Target sequence, glutaredoxin: MSQVVVYSSDWCPYCMRAKALLEKKGVAFEEIKVDGKPQVRAEMAQKAGRTSVPQIWIGAKHIGGCDDLFALERAGKLDALLLV

Starting binder sequence, a nanobody (VHH): EVQLVESGGGLVQAGGSLRLSCAASGFTDEIILTDWYRQAPGKQRVVVASISSKGSTAYSNSVKGRFTISRDNAKNTVYLQMNSLKPEDTAVYYCAAITPYSRGSLSDYYWGQGTQVTVSS

The site on the target runs from a loop carrying Trp11 and Cys12 along a helix that presents Pro13, Met16, Arg17, Ala20, Leu21, Glu23 and Lys24. Target Phe70, Glu73 and Arg74 join it from another helical stretch. Both chains are numbered sequentially, without an antibody scheme.

Every structure and binding outcome here is a computational prediction, not a measurement. Each variant edits the reference, meaning the best binder so far, which at first is the starting nanobody.

Problem: The first variant puts leucine in place of Ile32, a CDR1 residue that rests against target Ala20, Leu21, Lys24 and Phe70. Does it bind better or worse than the reference?

Solution: Worse; predicted binding drops, and Ile32 stays. The variant cannot be placed reliably on the target. Since the two side chains are equal in size, this patch probably prefers the way isoleucine branches close to the backbone.

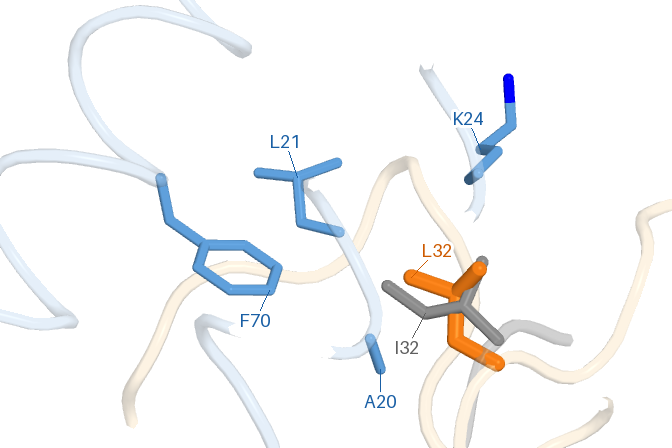
Leucine in place of Ile32, with the old side chain gray, the new one orange, and target Ala20, Leu21, Lys24 and Phe70 blue. Here and below, any dashes link polar atoms that lie close in one sampled model; the text follows the consensus of the predictions, so the two can differ.

Problem: Binder Ala58, in CDR2, touches target Trp11 and Met16. Does tryptophan in its place weaken or strengthen the grip?

Solution: Neither; the modelled grip is essentially unchanged, so the edit is set aside. The tryptophan meets target Asp10 and Met16 and hydrogen-bonds to the Asp10 backbone, but both this position and binder Ser60 lose contact with target Trp11. Gains and losses may cancel.

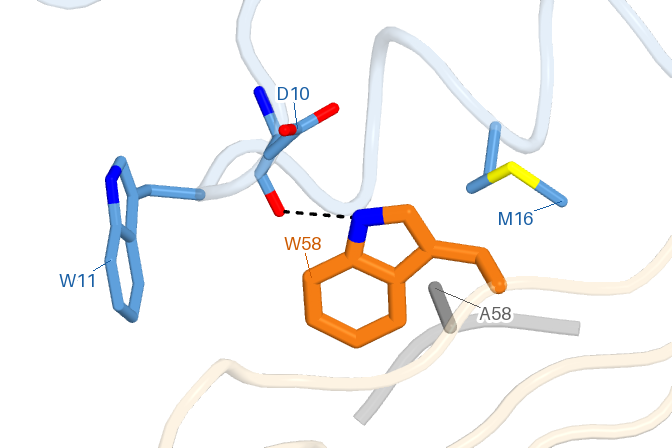
Tryptophan in place of Ala58, with target Asp10, Trp11 and Met16.

Problem: Does methionine in place of Ile32, which sits on target Ala20, Leu21, Lys24 and Phe70, improve recognition?

Solution: No, predicted recognition worsens greatly, and no dependable binding arrangement emerges. Methionine is hydrophobic too, but it is long and flexible. As with leucine, shape appears to matter here.

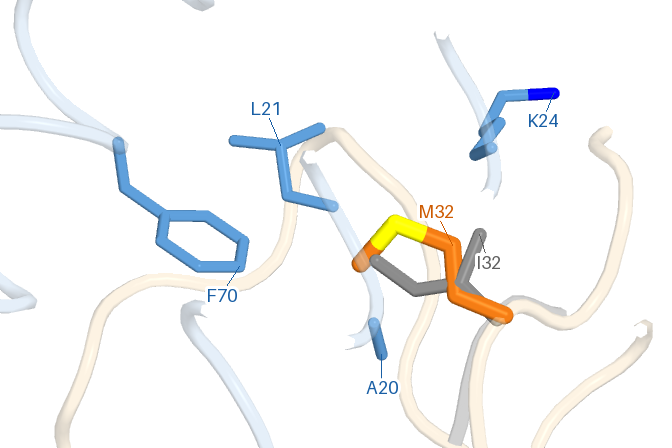
Methionine in place of Ile32, with target Ala20, Leu21, Lys24 and Phe70.

Problem: Binder Lys54, in CDR2, lies against target Glu23. Is glutamine in its place a gain-of-affinity edit?

Solution: No, computed affinity is about the same, and the reference keeps lysine. Glutamine makes the same contact, which suggests that a positive charge adds little here, even beside an acidic residue.

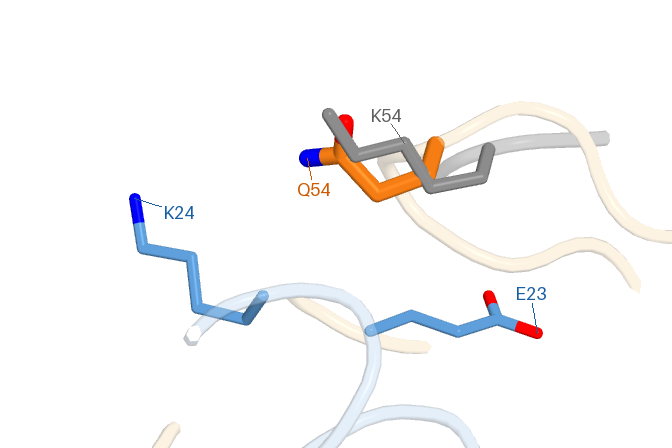
Glutamine in place of Lys54, with target Glu23 and Lys24.

Problem: Binder Ile98, in CDR3, contacts target Arg17 and Phe70. With tryptophan in its place, does the binder gain or lose affinity?

Solution: It loses a great deal of predicted affinity and has no well-defined position on the target. The double ring is probably too bulky for the space that isoleucine fills.

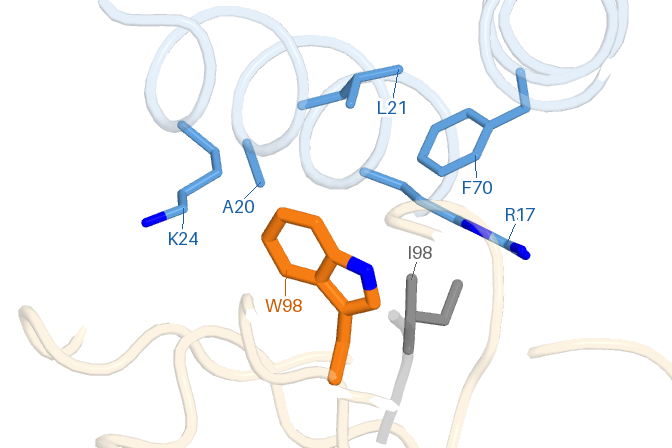
Tryptophan in place of Ile98, with target Arg17, Ala20, Leu21, Lys24 and Phe70.

Problem: A variant has glycine in place of Lys54, which touches target Glu23, and aspartate in place of Tyr101, a CDR3 residue that grazes target Glu73. Would it bind better or worse than the reference?

Solution: Worse; binding is expected to drop, and the new contacts are uncertain. Glycine may loosen CDR2, or aspartate may repel target Glu73, but the two effects cannot be separated.

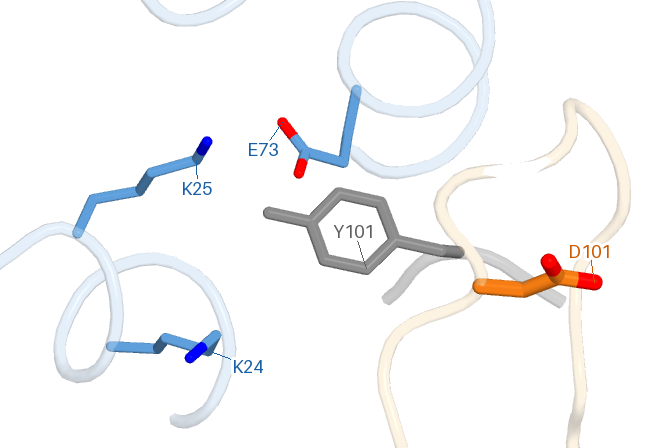
Aspartate in place of Tyr101, with target Lys24, Lys25 and Glu73.

Problem: Binder Glu30, in CDR1, brushes target Lys24, while binder Ser56, in CDR2, hydrogen-bonds to target Glu23. Does isoleucine in place of each weaken or strengthen the grip?

Solution: The pair sharply weakens the predicted grip, leaving no trustworthy model of the complex. Isoleucine has no hydroxyl to offer target Glu23, which is a plausible cost, though the edit at binder position 30 may contribute too.

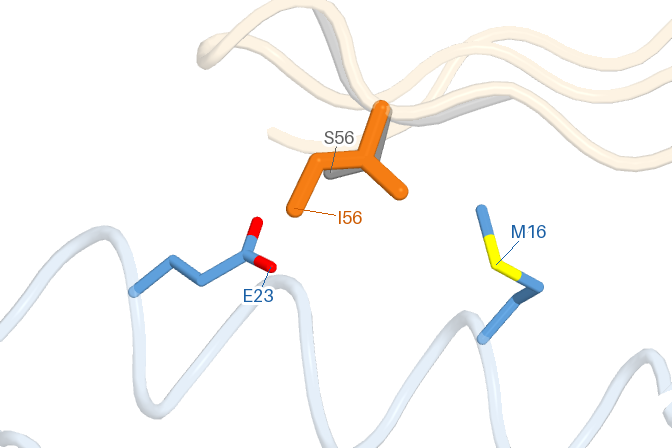
Isoleucine in place of Ser56, with target Met16 and Glu23.

Problem: In CDR3, Pro100 leans on target Lys24 and Tyr101 just reaches target Glu73. Do phenylalanine in place of Pro100 and leucine in place of Tyr101 improve recognition?

Solution: No, modelled recognition is far worse, and the binder's placement is unclear. Proline restricts the backbone and may hold this loop in shape, although neither edit is tested alone.

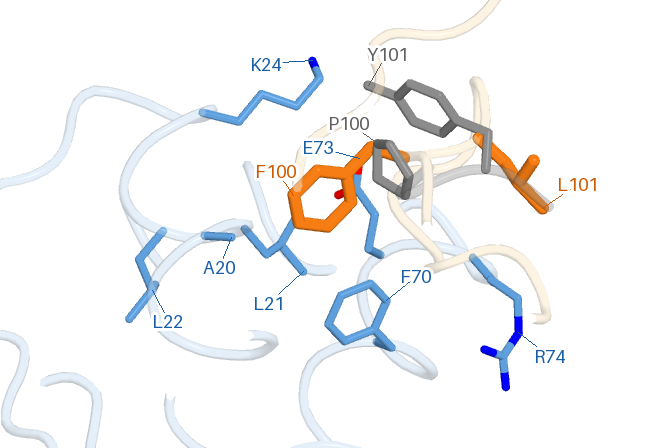
Phenylalanine in place of Pro100 and leucine in place of Tyr101, laid onto the reference's pose, with target residues including Lys24, Phe70 and Glu73.

Problem: Binder Ser102, in CDR3, makes only glancing contact with target Arg74. Is asparagine in its place a gain-of-affinity edit?

Solution: No, predicted affinity hardly moves, and serine is retained. A hydrogen bond to target Arg74 appears, involving the backbone. It may simply replace a bond to water, for little net gain.

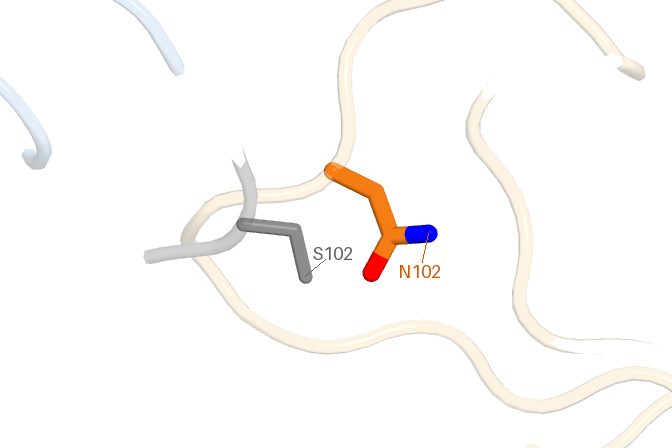
Asparagine in place of Ser102, with the old binder laid onto the new pose and no target residue near enough to draw.

Problem: Binder Ser52, in CDR2, hydrogen-bonds to target Glu23. Does the variant with threonine in its place gain or lose affinity?

Solution: It gains predicted affinity and becomes the reference. Threonine keeps the hydrogen bond and also fits against target Ala20 and Glu23. Its extra methyl group likely adds contact without sacrificing the hydroxyl.

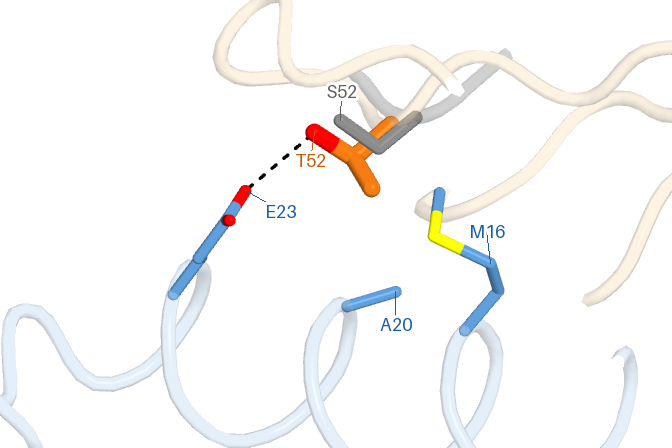
Threonine in place of Ser52, with target Met16, Ala20 and Glu23.

Problem: Binder Asp29, in CDR1, has no lasting contact with the target, while binder Thr52 touches target Ala20 and hydrogen-bonds to target Glu23. With serine in place of both, is binding better or worse?

Solution: Worse; computed binding drops. Binder Ser29 makes no lasting contact either, Ser52 keeps only the hydrogen bond, and Ser50 loses a contact with target Met16. Undoing the previous gain could explain the result, so the effect of position 29 remains unknown.

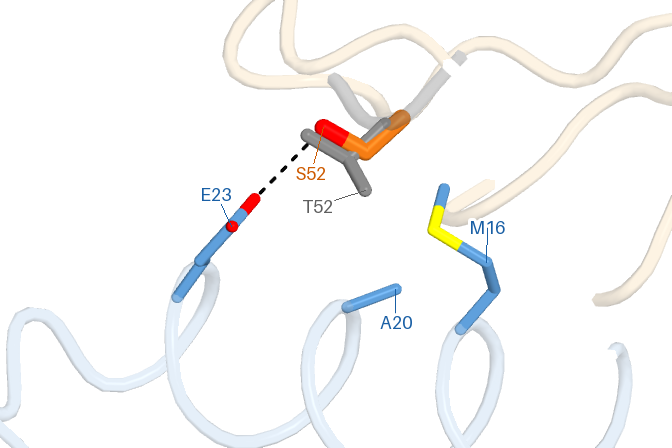
Serine in place of Thr52, with target Met16, Ala20 and Glu23.

Problem: In the reference's CDR2, Ala58 now touches only target Met16, and Tyr59 skims target Trp11. Do methionine in place of Ala58 and histidine in place of Tyr59 weaken or strengthen the grip?

Solution: They strengthen the modelled grip, and both are carried forward. The methionine spreads across target Trp11, Cys12, Pro13 and Met16, while the histidine stays as marginal as the tyrosine. A flexible chain may follow this surface better than the rigid tryptophan tried earlier, but the gain belongs to the pair.

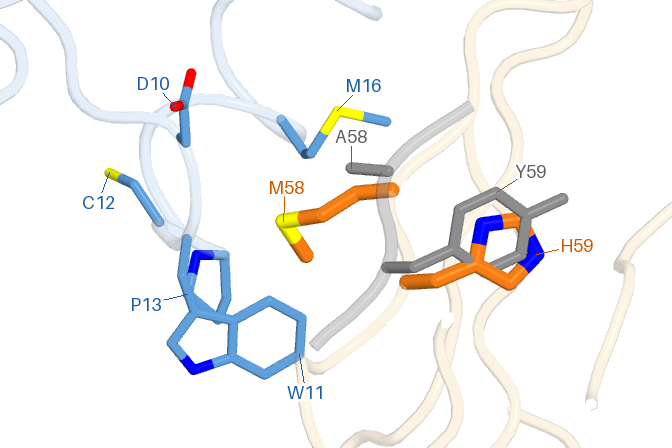
Methionine in place of Ala58 and histidine in place of Tyr59, with target Asp10, Trp11, Cys12, Pro13 and Met16.

Problem: Binder Leu33, in CDR1, nestles against target Met16, Arg17 and Ala20. Does methionine in its place improve recognition?

Solution: No, recognition is predicted to worsen. Methionine reaches the same three residues, but binder Ser50 loses target Met16 and binder Thr52 no longer packs against target Glu23. The longer chain may disturb the fit of its neighbours.

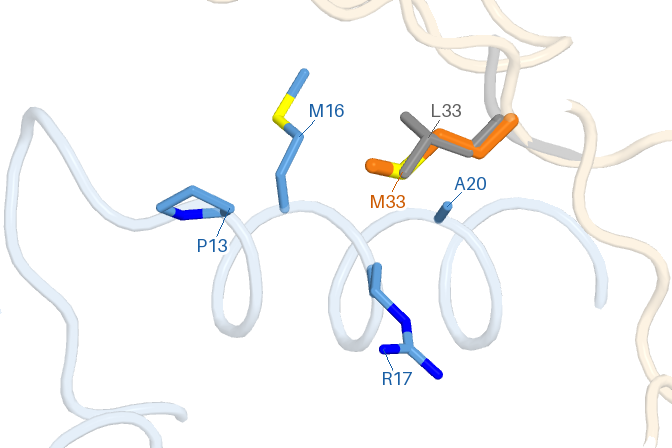
Methionine in place of Leu33, with target Pro13, Met16, Arg17 and Ala20.

Problem: Binder Ser50, in CDR2, contacts target Met16. Is leucine in its place a gain-of-affinity edit?

Solution: Yes, computed affinity improves, making this the new reference. Leucine covers target Trp11, Pro13 and Met16, while binder Met58 gives up its contact with Pro13. A larger nonpolar side chain seems to suit this hydrophobic patch better than a small polar one.

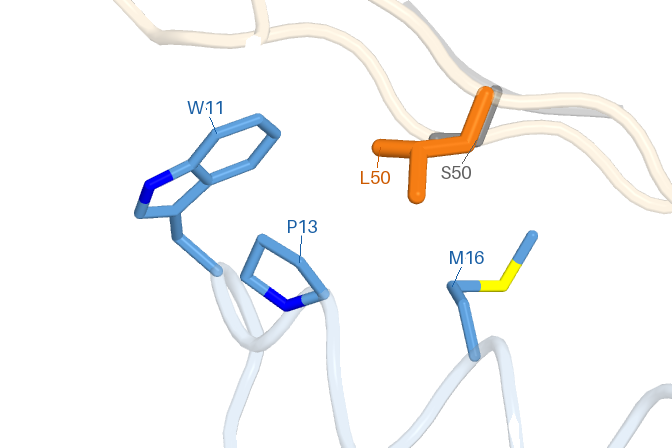
Leucine in place of Ser50, with target Trp11, Pro13 and Met16.

Problem: Binder Ile32 still rests on target Ala20, Leu21, Lys24 and Phe70. With threonine in its place, does the binder gain or lose affinity?

Solution: It loses heavily in predicted affinity, and no convincing complex emerges. Threonine branches as isoleucine does, but is smaller and polar. Together with the leucine and methionine results, this suggests that the patch needs both isoleucine's shape and its nonpolar bulk.

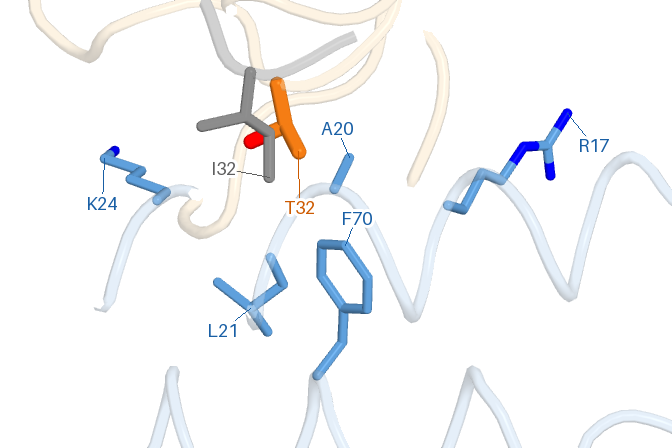
Threonine in place of Ile32, with target Arg17, Ala20, Leu21, Lys24 and Phe70.

Problem: A variant has glycine in place of Asp108, a CDR3 residue in faint contact with target Arg74. Does it bind better or worse than the reference?

Solution: Worse; predicted binding drops, and aspartate stays. Glycine has no consistent contact with the target, a change too small to explain much. Lost charge attraction or a floppier loop are possible causes.

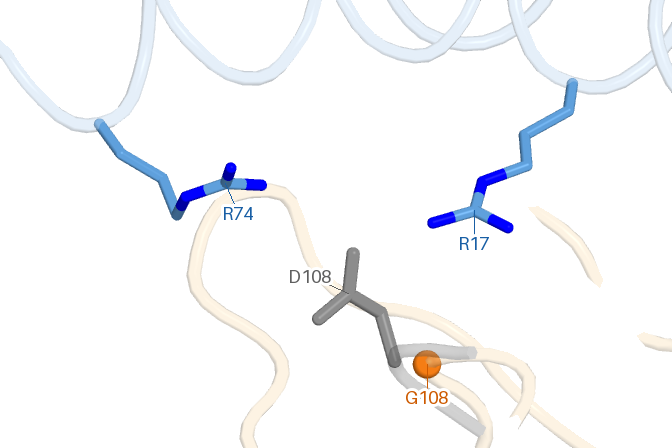
Glycine in place of Asp108, with target Arg17 and Arg74.

The best design overall is: EVQLVESGGGLVQAGGSLRLSCAASGFTDEIILTDWYRQAPGKQRVVVALITSKGSTMHSNSVKGRFTISRDNAKNTVYLQMNSLKPEDTAVYYCAAITPYSRGSLSDYYWGQGTQVTVSS

It carries leucine in place of Ser50, threonine in place of Ser52, methionine in place of Ala58 and histidine in place of Tyr59, all in CDR2. It is predicted to bind far better than the starting nanobody, with moderate confidence in the modelled interface.

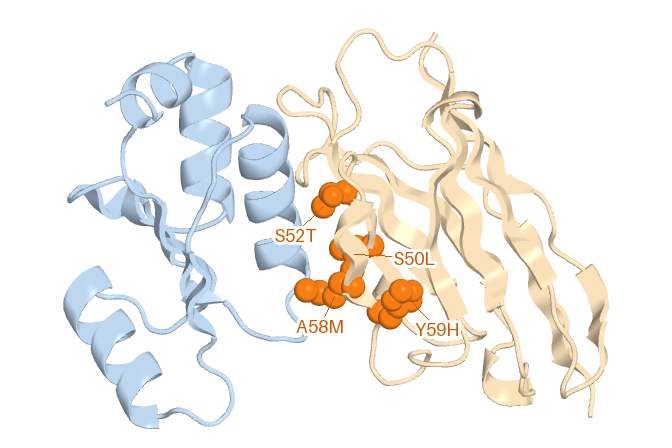
The whole final complex, with the target pale blue, the binder pale orange and the side chains that differ from the start as orange spheres.

For this target, the predictions favor a closely fitted hydrophobic centre: binder Ile32 against target Ala20, Leu21, Lys24 and Phe70, binder Leu33 against target Met16, Arg17 and Ala20, and binder Ile98 against target Arg17 and Phe70. They also favor nonpolar cover for the patch around target Trp11, Pro13 and Met16, supplied by binder Val47, Leu50 and Met58, the last tested only alongside His59. Target Glu23 appears well served by hydroxyl groups from binder Thr52 and Ser56, while binder position 54 accepts lysine or glutamine.

The predictions disfavor leucine, methionine or threonine at binder position 32, methionine at 33, tryptophan at 98 and glycine at 108. With less certainty, since the evidence comes from paired edits, they argue against glycine at 54 and for keeping binder Glu30, Ser56, Pro100 and Tyr101. In the final model, that leaves target Lys24 with a salt bridge to binder Glu30 and contact with binder Pro100, and target Glu73 with a hydrogen bond to binder Tyr101.